The binder covered a patch of β-sheet and neighbouring loops on a DUF493 domain-containing protein from Desulfobulbales. Hydrophobic side chains lay across this surface, with charged residues around them and an exposed strand along one edge. The binder, a 91-residue minibinder, met it mainly with its second helix and fourth strand.

Target sequence: MNLQDHRPHIVYPCIWSYKVIGEEADLLRQAILQACAPHPVKITVGRSSRGGRYHSLEATIEIGDEQTRLTIFERLKNHPAVKILL

Starting binder sequence: MKEKKLLETAVYIKKNPDKAKKIQKEQVKVLSKYGEVKAKLKNEGDKIKIELAVFLEDDSDDVLFEILESFEKILEKNGVKDYLNLSFKLQ

Structure prediction before any mutation:
């Protein structure tokens, strides 16, 4: 199957958002800052799980090209504090 | 309309095919609530990789928290402490 048929069709530059979930909100914030550097990023606090174990943060950033978008995704995916990445 | 997102999960455990199948079956039951689940077991040296995938229509924080909490309970019940992070991939 052609993988291009399943990739998003994005026009750059654009405003893109990543959502991360994990147990340590401070570490999630640092993961976002590290992954997005040197690009400025807006971090919005989302919900926490009922027991307070998990936290959701959203990173909003202007992305200039697909390479940058995928690089940030991989940095977040590989960060140990990130349990779920969207 | 909101695009469905592919949830892909991976967990590595010490090589124990019966335990891997039990964990996978329990994980499939959890994910089946949200959509059709694809699952694979892969032998990787002295470990087994448990892979699942489901397209989520509802990617709200509460759904994601429930999946993560359920998976961690399954792994803890089966004595597994080492596992990989869950991740989403657009498809």
């Amino acid at each position: 199957m052609n993988l291009q048929d399943h990739r998003p069709h994005i026009v750059y530059p654009c405003i893109w958002s990543y959502k991360v979930i994990g147990e340590e909100a401070d570490l999630l914030r640092q993961a976002i800052l590290q992954a997005c550097a040197p690009h400025p990023v807006k971090i919005t606090v989302g919900r926490s799980s009922r027991g307070g174990r998990y936290h959701s943060l959203e990173a909003t950033i202007e992305i200039g090209d697909e390479q940058t978008r995928l690089t940030i995704f991989e940095r977040l995916k590989n960060h140990p504090a990130v349990k779920i990445l969207l | 309309m909101k695009e469905k997102k592919l949830l892909e999960t991976a967990v590595y455990i010490k090589k124990n095919p019966d335990k891997a199948k039990k964990i996978q079956k329990e994980q499939v039951k959890v994910l089946s609530k949200y959509g059709e689940v694809k699952a694979k077991l892969k032998n990787e040296g002295d470990k087994i990789k448990i892979e699942l995938a489901v397209f989520l229509e509802d990617d709200s924080d509460d759904v994601l928290f429930e999946i993560l909490e359920s998976f961690e309970k399954i792994l803890e019940k089966n004595g597994v402490k080492d596992y990989l992070n869950l991740s989403f991939k657009l498809q």

All structures and binding effects here were model predictions, and experiments might show otherwise. At each step, a script introduced mutations into the best binder so far, called the parent sequence, and the variant was compared with that parent.

## Step 1: L64K, F65W

The predicted verdict on L64K with F65W was greatly reduced binding. In the parent helix, L64 had packed against target I21, I84 and L86, while F65 lay among target I21, R47, S48, S49, Y54 and H55. The variant could not be placed with confidence. A charge in the hydrophobic patch, an oversized ring, or both may have been responsible.

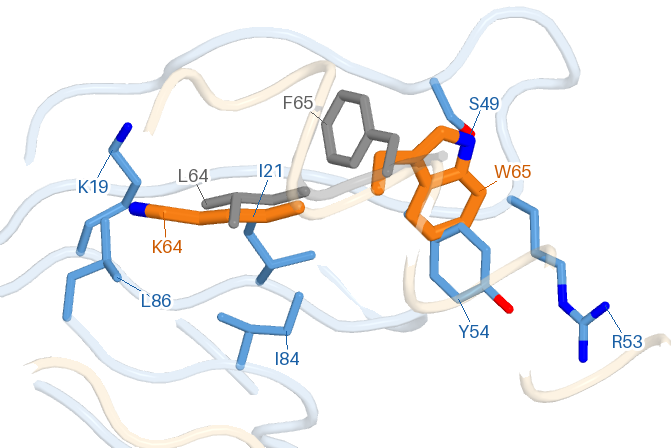
F65W and L64K, laid onto the earlier design's pose near target I21, Y54, I84 and L86, with old side chains gray, new ones orange and target residues blue. Only one of the repeated predictions is pictured each time, with dashes for its possible hydrogen bonds; only those that persist from model to model count as bonds in the text.

## Step 2: L68I, F88V

The variant with L68I and F88V came out at roughly equal predicted affinity. I68 kept the leucine's packing against target Y54, K83 and I84. On the binder strand, V88 touched target F73, where F88 had packed on target I84 and made a backbone hydrogen bond to target L85. Binder L64 also lost target I84. Neither mutation was kept.

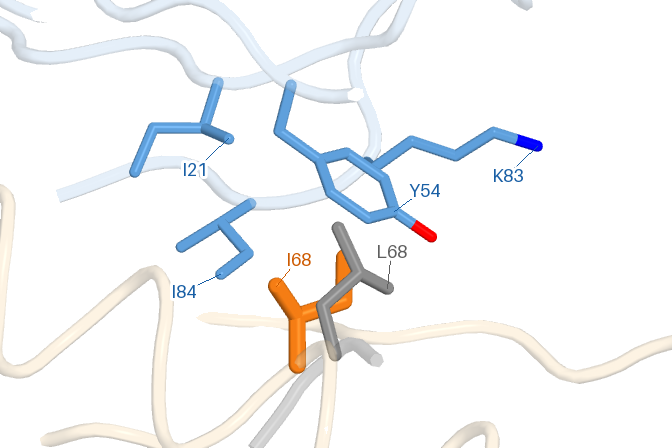
L68I beside target I21, Y54, K83 and I84.

## Step 3: D61T, E69Y, E72R

Once D61T, E69Y and E72R were made, the binder was predicted to grip far more loosely than the parent sequence. No reliable pose emerged. D61 had formed a salt bridge with target K19 and hydrogen bonds to target R47 and S56. E69 had rested on target Y54, and E72 had bonded to target R53 and Y54. Removing acids from a helix facing basic residues plausibly hurt, especially with arginine put opposite arginine.

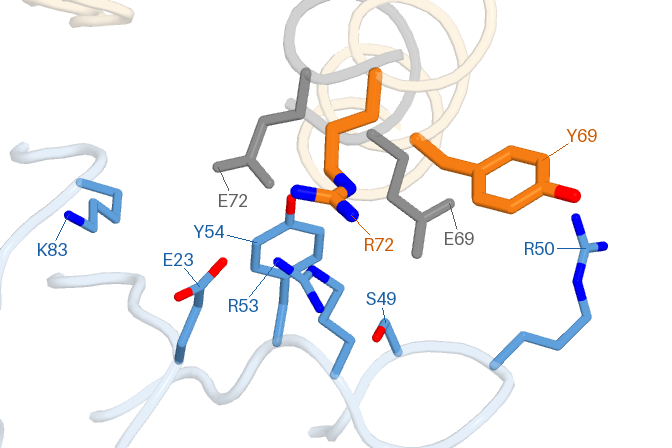
E72R and E69Y near target E23, R53, Y54 and K83.

## Step 4: E72F, F88L

After E72F and F88L, predicted affinity was lower. F72 packed on target Y54 but gave up the glutamate's hydrogen bond to it and the salt bridge to target R53. L88 reproduced the contacts of F88, while binder D61 loosened from target R47. The polar bonds at position 72 seemed worth keeping, despite the like charge of target E23 nearby.

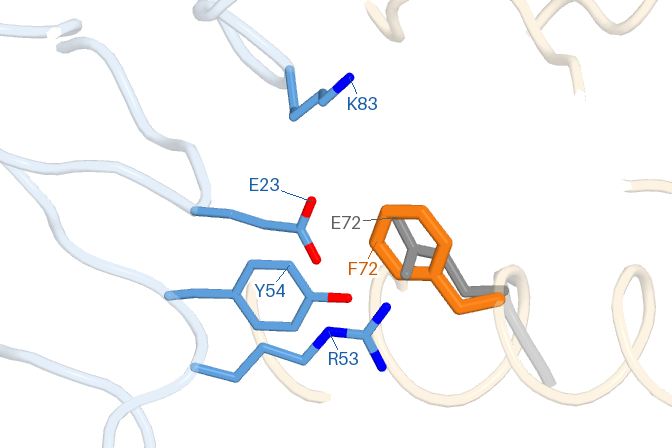
E72F among target E23, R53, Y54 and K83.

## Step 5: L64M, F65A

The next entry, L64M with F65A, was predicted to be strongly destabilizing for binding. The model found no convincing arrangement of the complex. Methionine is a mild replacement for leucine, whereas alanine cannot span the surface that F65 had covered between target I21 and Y54. Losing the ring was the likelier cause, though it was not tested alone.

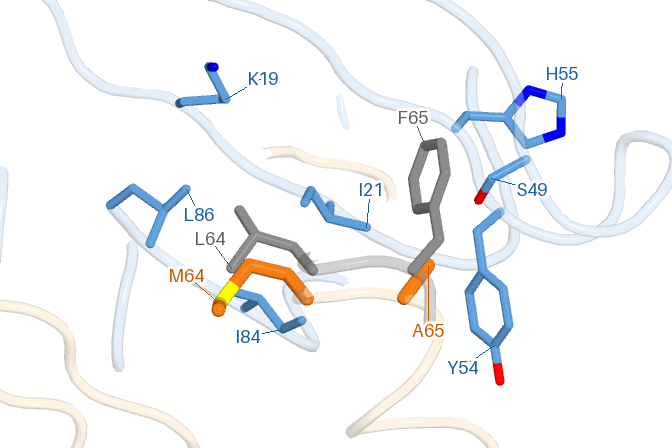
F65A and L64M near target I21, Y54, H55, I84 and L86.

## Step 6: L64D, F88W

The binder with L64D and F88W fell far short of the parent sequence in predicted binding. Its pose was unresolved. Both original side chains had packed on target I84. Aspartate is costly to bury against hydrophobic residues, and tryptophan may have crowded the pairing with the target's edge strand.

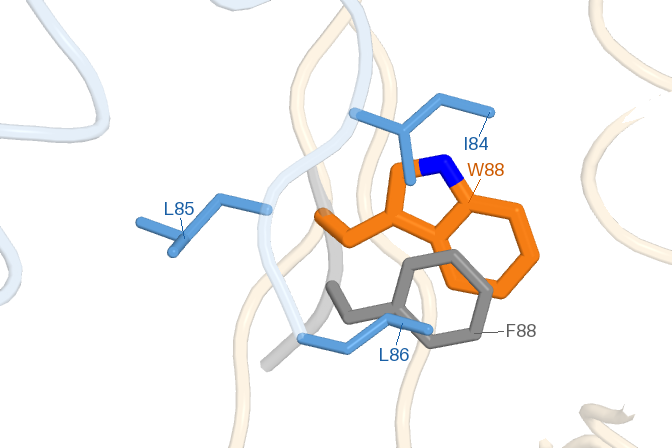
F88W near target I84, L85 and L86.

## Step 7: E8R, N85D

The predicted verdict on E8R with N85D was essentially unchanged binding. Binder position 8 made no lasting target contact with either charge. N85 had only grazed target V82 and K83, and D85 did likewise while also brushing target K77. Little appeared to be lost or gained, and the parent sequence stayed.

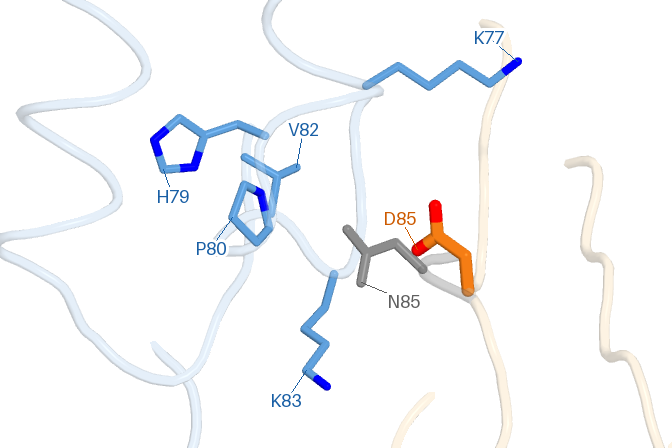
N85D near target K77, H79, P80, V82 and K83.

## Step 8: D59F, F65L, L68F

Combining D59F, F65L and L68F gave a predicted affinity loss. The pose shifted, and F59 lacked the aspartate's backbone hydrogen bond to target K19. L65 still reached target I21, S49 and Y54 and added I84, but left R47, S48 and H55. F68 kept the leucine's partners, so a ring at 68 apparently did not replace the one at 65.

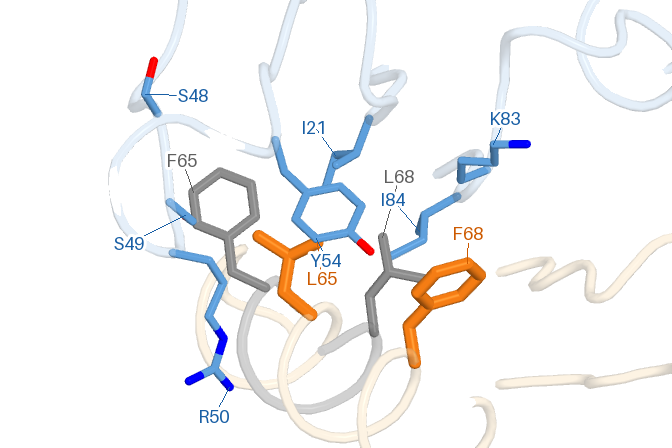
F65L and L68F near target I21, S49, Y54, K83 and I84.

## Step 9: D59V, E69A, F88V

With D59V, E69A and F88V in place, the binder was predicted to hold the target more tightly. V88 kept the backbone bond to target L85 and packed on target L86 instead of I84. V59 gave up the bond to target K19 and grazed target L86, while A69 hardly reached target Y54. Elsewhere, binder E72 gained packing on target Y54 and K83, binder N85 bonded to the backbone of target K77, and binder D61 lost its bond to the backbone of target R47.

Smaller side chains may have let the surfaces settle together, but F88V had brought no gain alongside L68I, and no single mutation could be credited. All three entered the parent sequence.

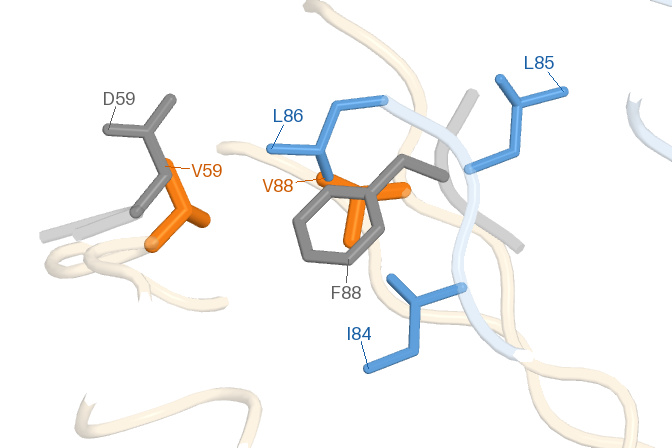
F88V and D59V near target I84, L85 and L86.

## Step 10: E8T, L64T

After E8T and L64T, predicted affinity was much lower. Binder position 8 again made no steady contact. T64 retained target L86 but lost I21 and I84, and binder E72 stopped packing on target K83. The shorter, more polar threonine probably left the hydrophobic patch underfilled.

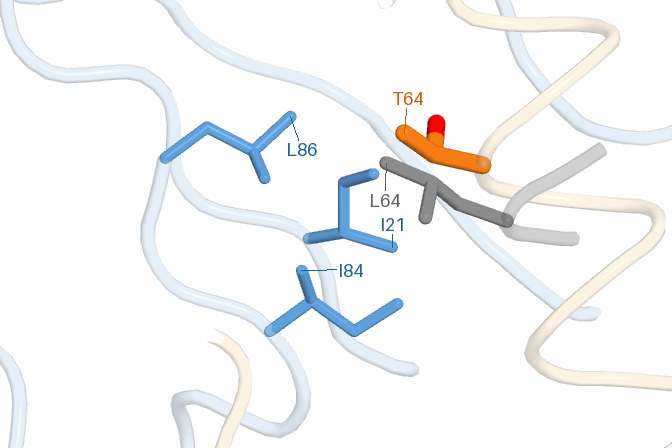
L64T facing target I21, I84 and L86.

## Step 11: L86I, S87T

The entry for L86I with S87T was stabilizing for predicted binding. Binder I86 preserved the backbone bonds to target K83 and L85 and the packing on target I84. Where S87 had only brushed the target, T87 packed on its helix at F73 and K77. Binder K89 also gained target F73, although binder E72 lost packing on target K83. Both new residues are β-branched and may have steadied the strand. Both were carried forward.

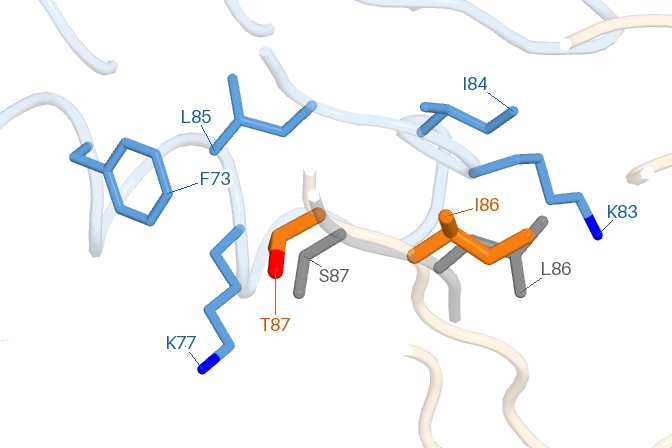
L86I and S87T beside target F73, K77, K83, I84 and L85.

## Step 12: F65D, I86W, V88W

The binder with F65D, I86W and V88W was predicted to underperform the parent sequence badly. No trustworthy pose remained. An acid replaced the ring that had lain on target I21 and Y54, and bulky tryptophans replaced the residues pairing with target K83 and L85. Any of these could have disrupted the fit.

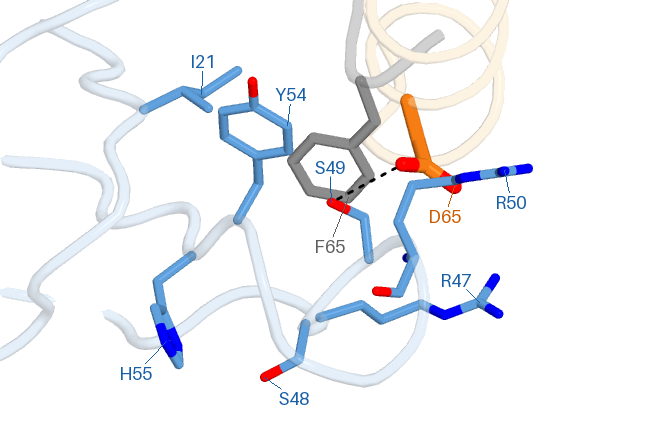
F65D near target I21, R47, S49, Y54 and H55.

## Step 13: Y83I, N85K

The predicted verdict on Y83I with N85K was improved binding. Binder Y83 and N85 had both hydrogen-bonded to the backbone of target K77. I83 merely brushed target P80, but K85 bonded to the backbone of target K77, H79 and V82. A long lysine suits the carbonyls exposed where a helix ends, which may explain the gain. Binder E72 also recovered its packing on target K83. Both mutations joined the parent sequence.

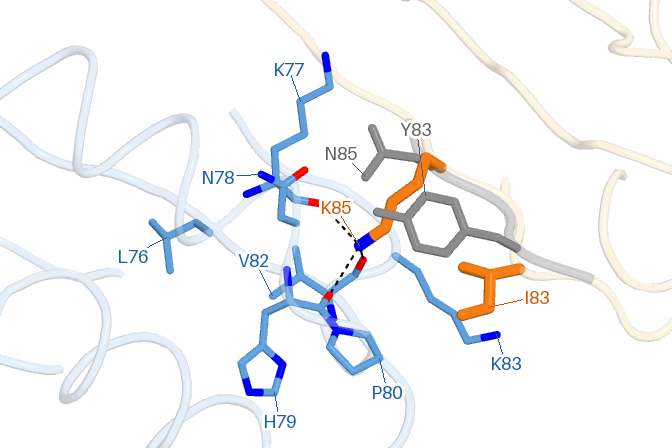
N85K and Y83I near target K77, H79, P80, V82 and K83.

## Step 14: K85Y, I86Q

The K85Y and I86Q variant showed a large predicted affinity loss. Y85 only skimmed target K77 and K83, without the lysine's hydrogen bonds. Q86 still packed on target I84 but lost the backbone pairing with target K83 and L85. The pose moved, and binder E72 lost its packing and its salt bridge to target K83, suggesting that disturbing the strand also unsettled the helix.

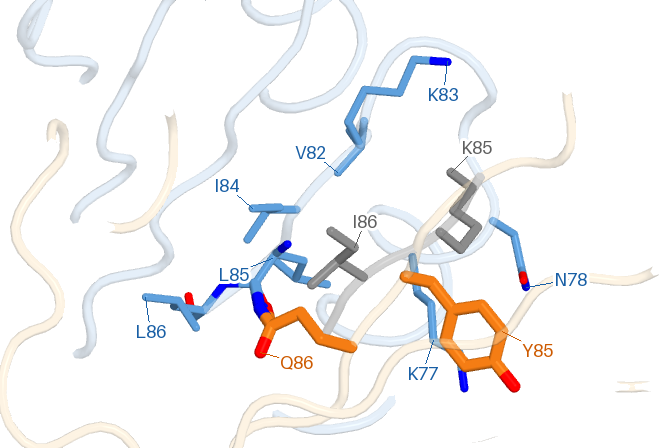
K85Y and I86Q near target K77, V82, K83, I84 and L85.

## Step 15: L64K, V88L, L90Y

Once L64K, V88L and L90Y were introduced, the predicted grip was far looser than that of the parent sequence. K64 kept target L86 but lost I21 and I84, as threonine had, and binder D61 slipped from target R47 and S56. L88 matched the valine's contacts, and Y90 gained packing on target P8 and W16. That peripheral gain apparently could not offset the damage along the helix.

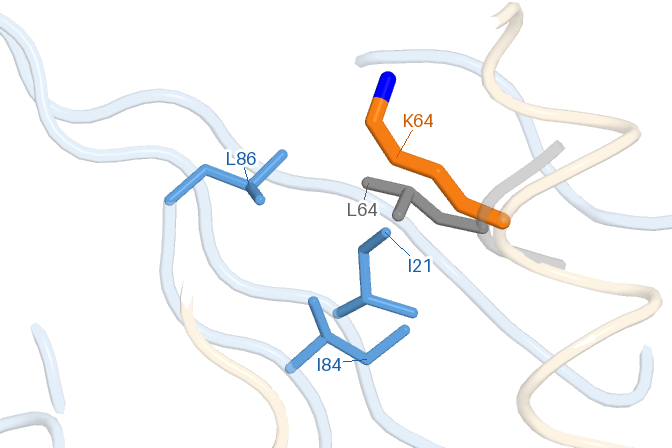
L64K facing target I21, I84 and L86.

## Step 16: D62Q, F65Q

After D62Q and F65Q, predicted affinity was sharply lower. Q62 lost the salt bridge to target R47. Q65 still packed on target I21, S49 and Y54 and added hydrogen bonds to the backbone of target R47 and S49, but it no longer covered S48, H55 or S56. The new bonds seemed a poor exchange for an aromatic face and an ion pair.

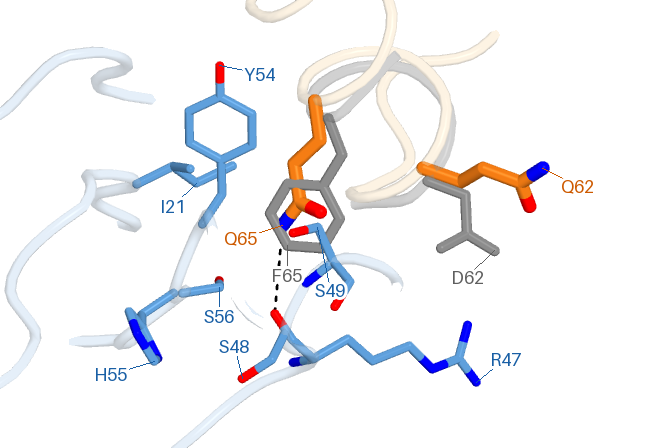
F65Q and D62Q near target I21, R47, S49, Y54 and H55.

## Step 17: V59S, I83Q

The entry for V59S with I83Q was about neutral for predicted binding. S59 scarcely reached target L86, on which V59 had by then been packing, while Q83 turned a glancing contact with target P80 into a hydrogen bond to its backbone. These loop changes may have cancelled out or both mattered little. Neither was retained.

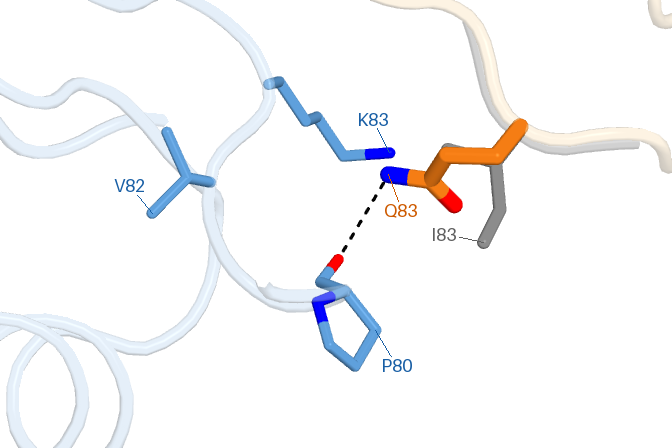
I83Q near target P80, V82 and K83.

## Step 18: K85D, V88F, L90I

The binder with K85D, V88F and L90I trailed the parent sequence widely in predicted binding. D85 made no steady contact, and aspartate cannot donate the hydrogen bonds that lysine had made. It had been tolerated in step 7, when there were no such bonds to lose. F88 packed on target I84 instead of L86, and both it and binder I86 lost their backbone bonds to target L85. Position 90 stayed clear of the target.

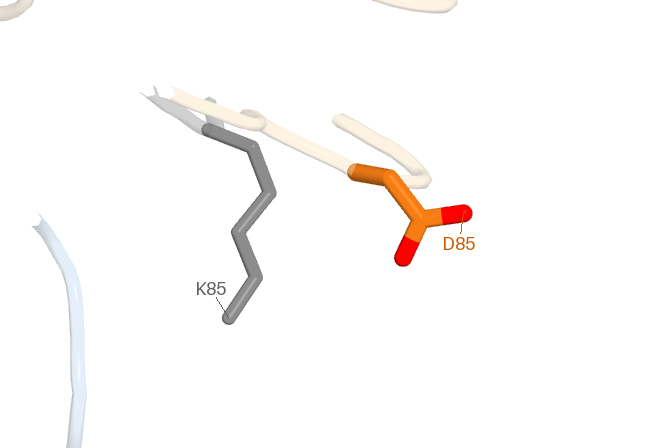
K85D, with the old binder laid onto the new pose and no target residue close enough to be drawn.

## Step 19: F65L, E76K, I86L

The predicted verdict on F65L, E76K and I86L was much reduced binding. L65 packed only on target Y54 and I84, and binder D61 and L64 lost contacts beside it. K76 abandoned the glutamate's salt bridge to target R53, while binder L86 kept the isoleucine's contacts. The smaller side chain at 65 and the reversed charge were the likelier causes.

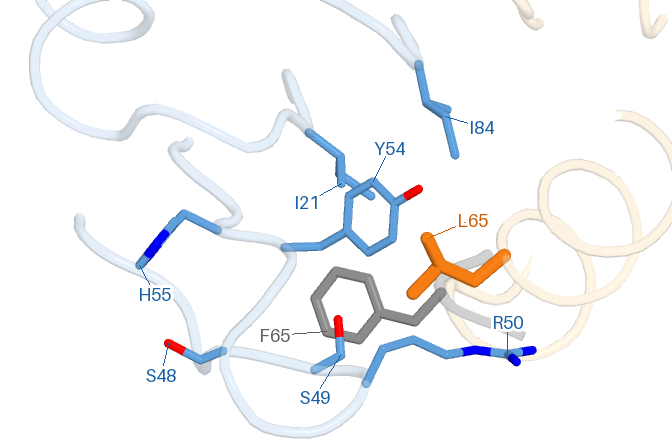
F65L near target I21, S49, Y54, H55 and I84.

## The resulting design

The best design came from step 13 and carried D59V, E69A, Y83I, N85K, L86I, S87T and F88V. Its modelled interface was confident, and it was predicted to bind far better than the starting binder.

Final binder sequence: MKEKKLLETAVYIKKNPDKAKKIQKEQVKVLSKYGEVKAKLKNEGDKIKIELAVFLEDVSDDVLFEILASFEKILEKNGVKDILKITVKLQ

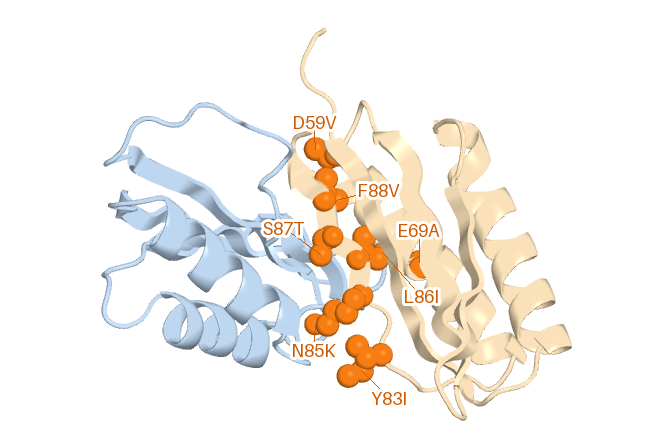
The whole final complex, with the target pale blue, the binder pale orange and side chains that differ from the start as orange spheres.

## What this target wanted

The predictions favored a hydrophobic helix face over target I21, Y54, I84 and L86, with leucine at binder position 64, phenylalanine at 65 and leucine or isoleucine at 68. Every variant replacing L64 or F65 fared worse, although each carried other mutations too. Around this core they favored acids on the binder: D61 for target K19, D62 for target R47, and E72 and E76 for target R53.

Along the target's edge strand, the predictions favored intact backbone pairing through compact, β-branched binder residues, I86, T87 and V88, with T87 reaching target F73 and K77. Lysine suited binder position 85, where it could bond to the backbone at the end of the target helix. Binder positions 8, 59 and 83 appeared more permissive.

The changes to avoid, by these predictions, were polar or charged residues at binder positions 64 and 65, a smaller side chain at 65, tryptophan in the pairing strand, and loss of the acids facing the target's basic rim.